Q: A tryptophan on the target, the first of an adjacent pair, meets aromatic and charged binder side chains alike. It belongs to an HTH araC/xylS-type domain-containing protein, paired here with a 64-residue minibinder.

Target: MHDFVLVVPQAPFASSVTLTLDLLTTAAKLACRVGVSPPRWRVCAVTPGSIPLGNGLQLQADTLPVRSSAHECWILPGLDIDDAGQLDVRLSQPDIPPLLAALRRHARAGGTIAGSCSSVFLLNAAGLLEGRCVTTTWWLASALRRVAPATRVEPDRMVHADGPLITAGAAMAHMDLVLYVLRQRFGERLTAMLGQALLVEQRRLQSLYMSPAMMVPENSLIALLTAHIAEVLPEPVTVGMLAARANMSTRTLNRQLNKVLGYGPQQLIQSVRLNRARLLLESGRLSVEEVTAQVGLGDSATLRRLLRRRLGLSPTQVRG

Starting binder: SMTEEEYKRRVYRQTEWFYYQLFVVHKGKPTEGQVELIQNQFMYNLRLLLKEYIKSEEEKAAAS

Backbone model:
Amino acid sequence: MHDFVLVVPQAPFASSVTLTLDLLTTAAKLACRVGVSPPRWRVCAVTPGSIPLGNGLQLQADTLPVRSSAHECWILPGLDIDDAGQLDVRLSQPDIPPLLAALRRHARAGGTIAGSCSSVFLLNAAGLLEGRCVTTTWWLASALRRVAPATRVEPDRMVHADGPLITAGAAMAHMDLVLYVLRQRFGERLTAMLGQALLVEQRRLQSLYMSPAMMVPENSLIALLTAHIAEVLPEPVTVGMLAARANMSTRTLNRQLNKVLGYGPQQLIQSVRLNRARLLLESGRLSVEEVTAQVGLGDSATLRRLLRRRLGLSPTQVRG
Amino acid sequence: SMTEEEYKRRVYRQTEWFYYQLFVVHKGKPTEGQVELIQNQFMYNLRLLLKEYIKSEEEKAAAS
Repeated sequence: MHDFVLVVPQAPFASSVTLTLDLLTTAAKLACRVGVSPPRWRVCAVTPGSIPLGNGLQLQADTLPVRSSAHECWILPGLDIDDAGQLDVRLSQPDIPPLLAALRRHARAGGTIAGSCSSVFLLNAAGLLEGRCVTTTWWLASALRRVAPATRVEPDRMVHADGPLITAGAAMAHMDLVLYVLRQRFGERLTAMLGQALLVEQRRLQSLYMSPAMMVPENSLIALLTAHIAEVLPEPVTVGMLAARANMSTRTLNRQLNKVLGYGPQQLIQSVRLNRARLLLESGRLSVEEVTAQVGLGDSATLRRLLRRRLGLSPTQVRG
Repeated sequence: SMTEEEYKRRVYRQTEWFYYQLFVVHKGKPTEGQVELIQNQFMYNLRLLLKEYIKSEEEKAAAS
């Protein structure tokens, strides 16, 4: 008897797959400390065997159960797609109809299904979203509303449960999805302990990923320059300052950055400004004028134009 | 001050921005250098949020 089935489509979003396995493994290790049975799970796919994850890794999977059990919660990772326009192409591929049939059978048996990010489009294609309230990542929400007009889409929620369907946004919200289904089945104490372990693991991962050696090659020109710009803001930043920091002439710096980024150092400065402005706007504590000043821009019209041109969004849309 | 729930929400928002840039801004076809820039900015934002959260926790402890 299994509590969970991790359902792996072809070309899944690899981080959701590995995160699910890590969380379930850790929960099983912690279960004895809180006096509950360890969660049990299977990794399954329509076609068993080695499943490529889309990042060069492969995962072994069993065949999906022929007879669905209402006891099992099926967990769906997101699909490895670039944007909403690629969903039609992905959903028309030959591995999809058997997957949809399996999802329908599981739902008809009264089973639960938990999916994050783009996996909600599999649920829609299976006919499971009509009359339901779901979430997905905010940048896919419009696409979901177009293909599922009878579905309420609430992208502001990280996780949302509507009866047997549990949905979540992207990336880190997949973690909250798995924690949600574990809490429902194994209780508050196990998930609280797992949540504390995740907080510690998150801090270690942030430390590792904040290291230049773990993110980019050591002494990367981009890493050097972006760090320098961020330290100087809101004070004026010039191309000459960047050239000096990189121990290059301005001509050489221009050539190097155009080769790597497709644009020069002035646009790099503006990218760093824009990234800082976006983070400040998200806090909700500063006016557009205050954010403009803190990133070293002369007026809010310039900030509004940069946001529109570079991100396609207004300040209001960035705030959420 | 920043609550734990607010910190978590803002961190998750940065991962959504990471994928928005890859898939929407760059149409799934960023250059290697553009991916590197997005990665650097993502990690910078995470460090800044963590620093802000730790400062908030220290201020709460001092006030109690």

How do they fit together?

A: The binder's first helix lies against that residue, target Trp138, while its second runs past target Ile222, Asn275 and Leu279. All structures and binding outcomes here are predictions, with no affinity measurements behind them. Each trial is compared with the reference, the best design so far.

Q: What does Glu16Asp/Glu36Leu/Leu46Pro/Leu48Gly do to the starting design?

A: The modelled interface deteriorates sharply. Binder Glu16, Glu36 and Leu48 originally touch target Trp138, Ser220 and Leu279, respectively, but the variant cannot be placed reliably. Proline and glycine may destabilize the second helix, though no substitution is tested alone.

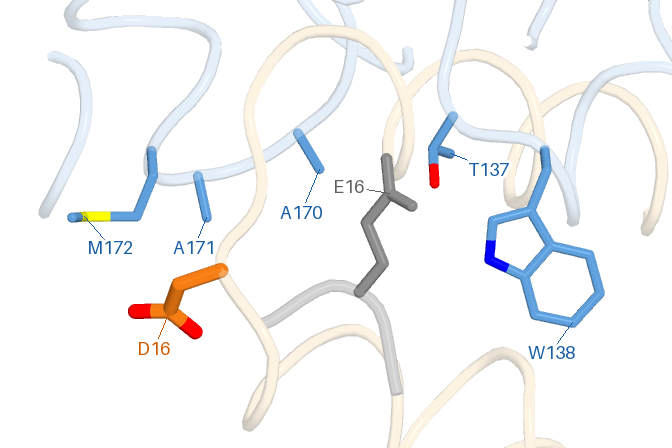
Glu16Asp overlaid on the earlier pose near target Trp138 and Ala170, with the old side chain gray, the new orange and target residues blue. Dashes in these pictures mark polar contacts in a single prediction; the text counts only contacts that most of the models share.

Q: And Gln34Phe/Met43Leu?

A: Computed binding goes far down. Binder Gln34 hydrogen-bonds to the backbone of target Leu261, which a phenylalanine side chain cannot do. Binder Met43 rests on target Tyr209 and Met215, whereas leucine only grazes target Met210. Either loss could matter.

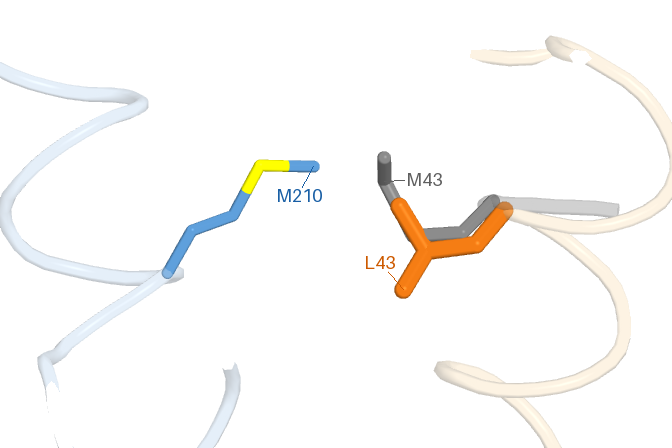
Met43Leu near target Met210, with the old binder overlaid on the new pose.

Q: What about Pro30Ala/Gln41Phe?

A: The modelled interface improves, and this becomes the reference. In the second helix, binder Phe41 gives up glutamine's hydrogen bond to the target Ser271 backbone but packs against target Ser271, Val272 and Asn275. That patch plausibly suits a ring, although the loop substitution could contribute without steadily touching the target.

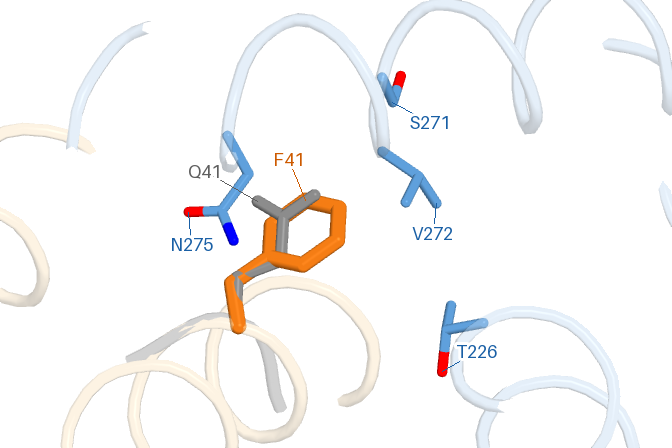
Gln41Phe beside target Ser271, Val272 and Asn275.

Q: How does Glu6Ala/Tyr12Phe/Thr15Met/Gln39Arg fare?

A: It is predicted to diminish binding greatly, and the pose shifts. Without its hydroxyl, binder residue 12 loses a hydrogen bond to target Asp176 and keeps only its packing against target Met158. Binder Arg39 exchanges contact with target Met215 and Val216 for a salt bridge to Glu218, apparently too little compensation.

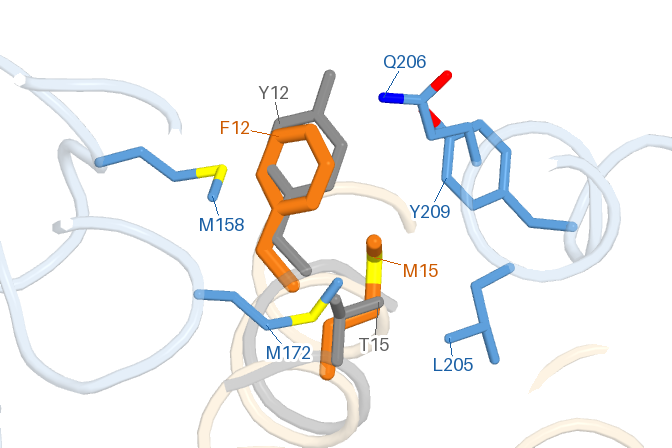
Tyr12Phe/Thr15Met near target Met158 and Met172, with the old binder overlaid on the new pose.

Q: What happens with Arg13Lys?

A: Computed binding drops steeply. The charge is conserved, but the side chain leaves target Trp138 for Glu282 and the Val318 backbone, and binder Tyr12 loses target Asp176. Arginine's flat guanidinium group may suit the tryptophan ring better than lysine's amine does.

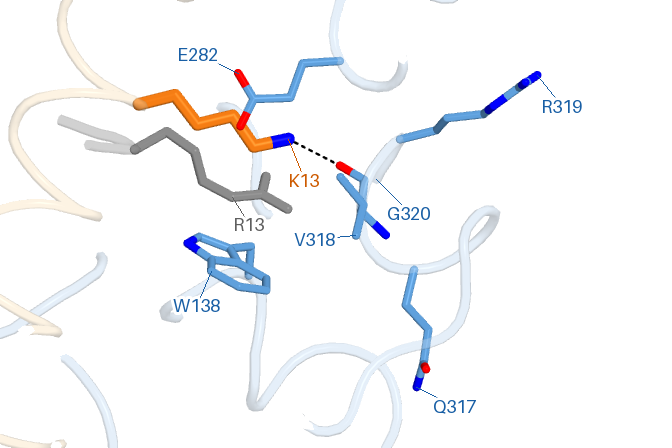
Arg13Lys among target Trp138, Glu282 and Val318.

Q: And Gln39Leu?

A: The modelled interface deteriorates. Binder Gln39 lies against target Met215 and Val216, while leucine finds no lasting contact. Its branched shape may fit poorly, even beside hydrophobic neighbours.

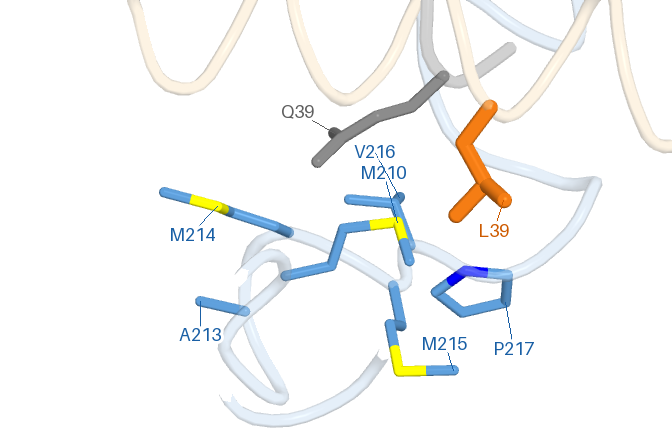
Gln39Leu near target Met215 and Val216.

Q: What does Val11Tyr do?

A: It is predicted to be strongly deleterious. Tyrosine reaches target Met172 from a previously unengaged position. However, binder Trp17 loses target Trp138 and Glu282, and binder Arg10 loses its hydrogen bond to the target Leu279 backbone. The added bulk seems to disturb the first helix's seating.

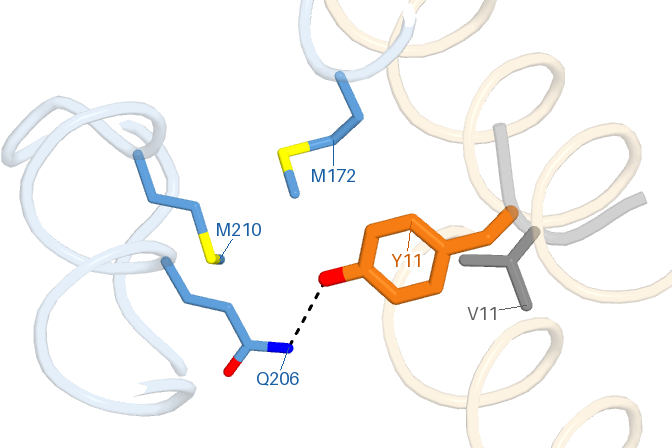
Val11Tyr near target Met172, Gln206 and Met210.

Q: How about Glu16Tyr?

A: Computed binding is essentially unchanged, so the reference stays. Tyrosine rests against target Ala170, giving up glutamate's hydrogen bonds to target Trp138 and the Ala170 backbone. Those bonds may be dispensable, or offset by gains such as a salt bridge between binder Glu52 and target Arg285.

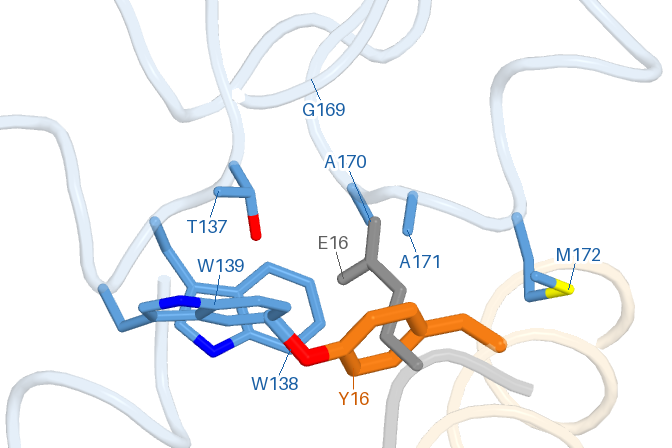
Glu16Tyr beside target Trp138 and Ala170.

Q: What comes of Asn40Leu?

A: It is predicted to boost binding and is carried forward. Leucine keeps asparagine's contact with target Ala223 and adds Ile222, probably covering this nonpolar patch more fully. The gain comes even though binder Tyr12 loses its hold on target Asp176.

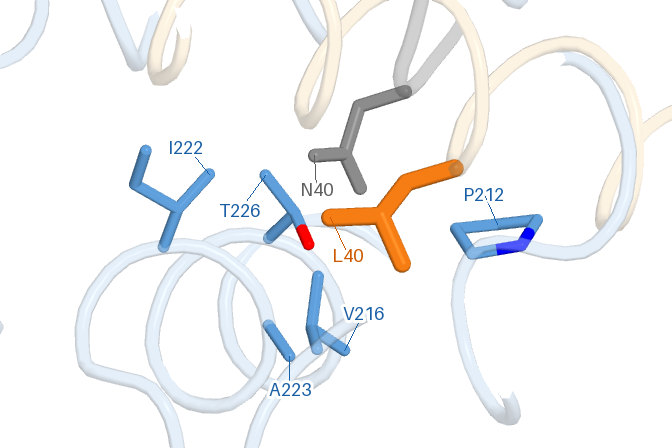
Asn40Leu beside target Ile222 and Ala223.

Q: And Trp17Tyr/Tyr20Phe/Gln34Arg/Leu40Met?

A: The modelled interface deteriorates severely. The smaller ring at binder position 17 loses target Leu313, Val318 and the hydrogen bond to Glu282. Binder Phe20 lacks the hydroxyl that bonded to the target Leu311 backbone. Binder Arg34 preserves the bond to target Leu261, while binder Met40 trades target Ile222 for Val216. The aromatic substitutions are plausible causes, but neither is isolated.

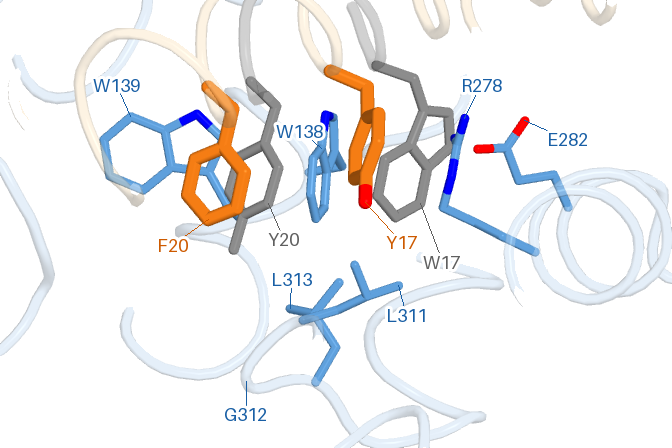
Trp17Tyr/Tyr20Phe among target Trp138, Trp139, Glu282 and Leu313.

Q: What about Glu16Gln/Gln21Asp/Leu40Asn/Tyr44Ile?

A: Computed binding goes up, making this the reference. Binder Asp21 forms a salt bridge with target Arg278, where glutamine had no stable partner. Binder Ile44 loses tyrosine's hydrogen bond to target Arg276 but sits against Thr226 as well as Ala230. Binder Gln16 retains only packing against target Trp138, and position 40 returns to asparagine, releasing target Ile222. The new charge pair and packing may outweigh those losses, but the credit belongs to the set.

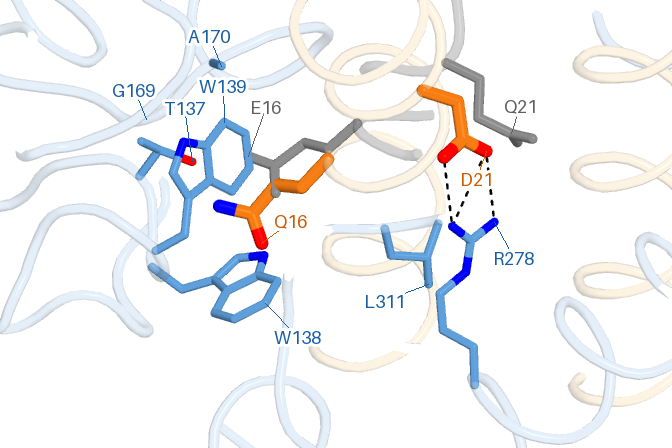
Glu16Gln/Gln21Asp near target Trp138 and Arg278.

Q: How does the trial of Gln14Ile/Glu36Gln turn out?

A: The pair is predicted to diminish binding. Binder Ile14 touches target Leu279 but cannot keep glutamine's hydrogen bond to target Glu282, which binder Trp17 also loses. Binder Gln36 only brushes target Ser220 and Ile222, where glutamate made a hydrogen bond and packed. Both positions may depend on their polar pairing.

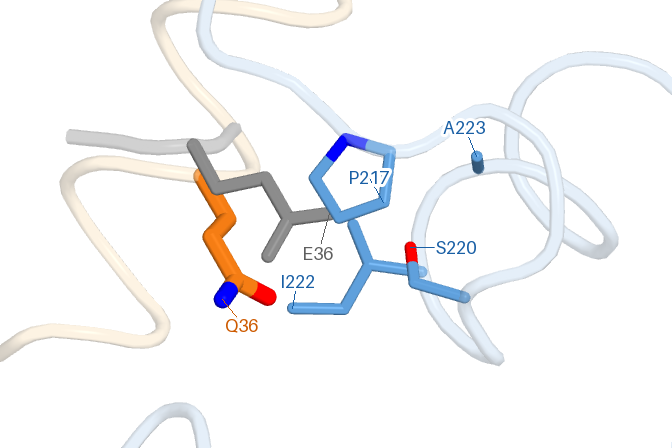
Glu36Gln near target Ser220 and Ile222.

Q: And Met2Phe/Arg10Gln/Asn45Ser/Leu49Ile?

A: Computed binding falls a long way. Binder Arg10 bonds to the target Leu279 backbone and leans on Ser283, whereas the shorter glutamine scarcely reaches either. Binder Ser45 and Ile49 still meet target Asn275 and Leu279, respectively, and position 2 stays peripheral. That points toward the lost arginine without proving it responsible.

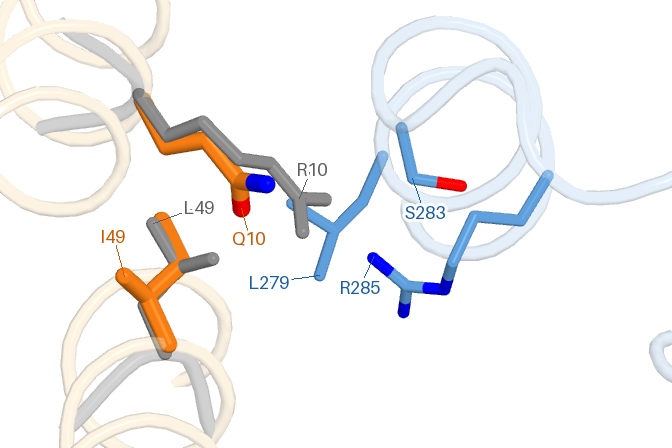
Arg10Gln/Leu49Ile near target Leu279, Ser283 and Arg285, with the old binder overlaid on the new pose.

Q: What does Phe41Trp do?

A: It is predicted to be deleterious. Tryptophan still contacts target Ser271 and Asn275 but loses Val272, suggesting that the larger ring cannot settle as closely into this patch.

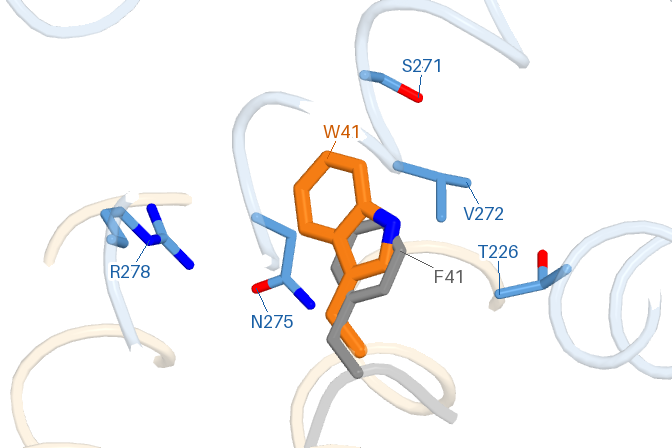
Phe41Trp beside target Ser271, Val272 and Asn275.

Q: And Phe23Tyr?

A: This is predicted to be neutral and is not kept. The ring stays against target Phe13 and also reaches Leu208, so there seems to be room for a hydroxyl but little reward for it.

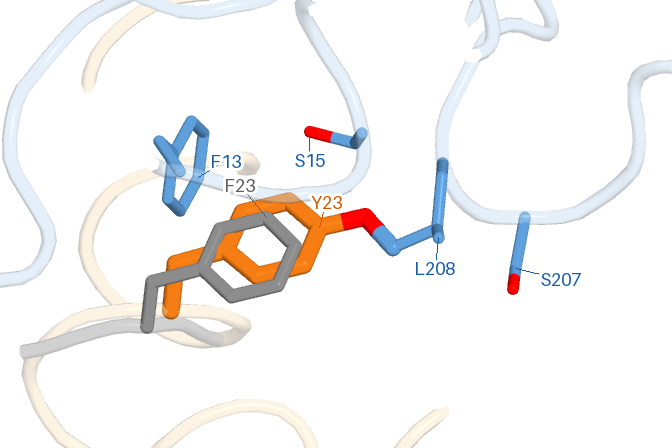
Phe23Tyr near target Phe13 and Leu208.

Q: What happens with Glu6Arg/Thr15Met/Thr31Leu/Gln34Phe?

A: The modelled interface deteriorates. Binder Arg6 gains a hydrogen bond to the target Ser283 backbone, but binder Met15 hardly meets target Met172, where threonine packed. Nonpolar side chains at binder positions 31 and 34 forfeit hydrogen bonds to the backbone of target Val260 and Leu261. That stretch probably prefers polar partners, consistent with the earlier trial containing Gln34Phe.

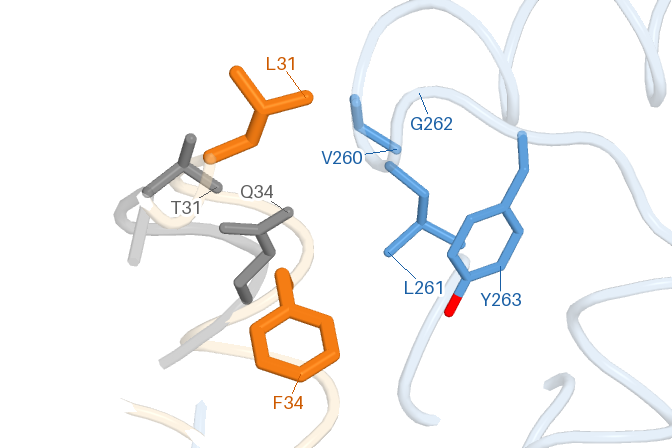
Thr31Leu/Gln34Phe near target Val260, Leu261 and Tyr263.

Q: Which design is best overall?

A: The one carrying Glu16Gln/Gln21Asp/Pro30Ala/Gln41Phe/Tyr44Ile. Its computed binding is far better than the starting design's, and its interface is modelled with confidence.

Final binder: SMTEEEYKRRVYRQTQWFYYDLFVVHKGKATEGQVELIQNFFMINLRLLLKEYIKSEEEKAAAS

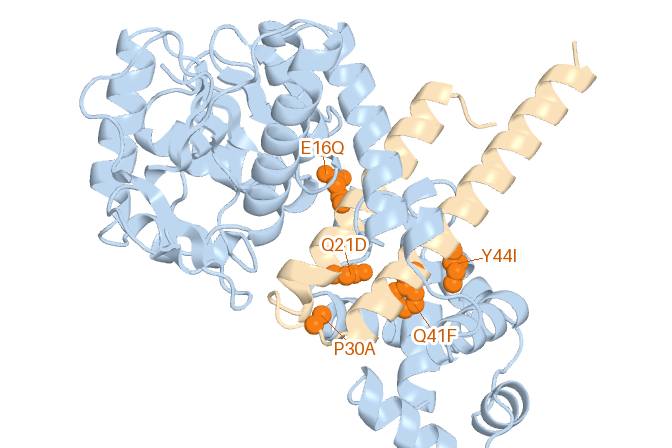
The final complex, with the target pale blue, the binder pale orange and side chains that differ from the start as orange spheres.

Q: What does this target want from a binder?

A: On the binder's first helix, the predictions favor Arg13 against target Trp138, with Trp17 and Tyr20 combining aromatic packing around the target's tryptophan pair with hydrogen bonds. They also lean toward binder Arg10 reaching the target Leu279 backbone, Gln14 bonding to target Glu282 and Asp21 facing target Arg278. Except for Arg13, these preferences are inferred from grouped substitutions. Binder positions 16 and 23 tolerate tyrosine.

Along the binder's loop and second helix, the predictions favor hydrogen-bonding side chains at 31, 34 and 36, glutamine at 39, phenylalanine at 41 against target Val272 and, within its group, isoleucine at 44. Leucine at 40 is predicted to help as a single substitution, although the best design lacks it.

They disfavor lysine at binder position 13, tyrosine at 11, leucine at 39, tryptophan at 41 and probably helix-breaking residues in the second helix. Added hydrophobic bulk appears useful only where its shape fits and the neighbouring anchors stay in place.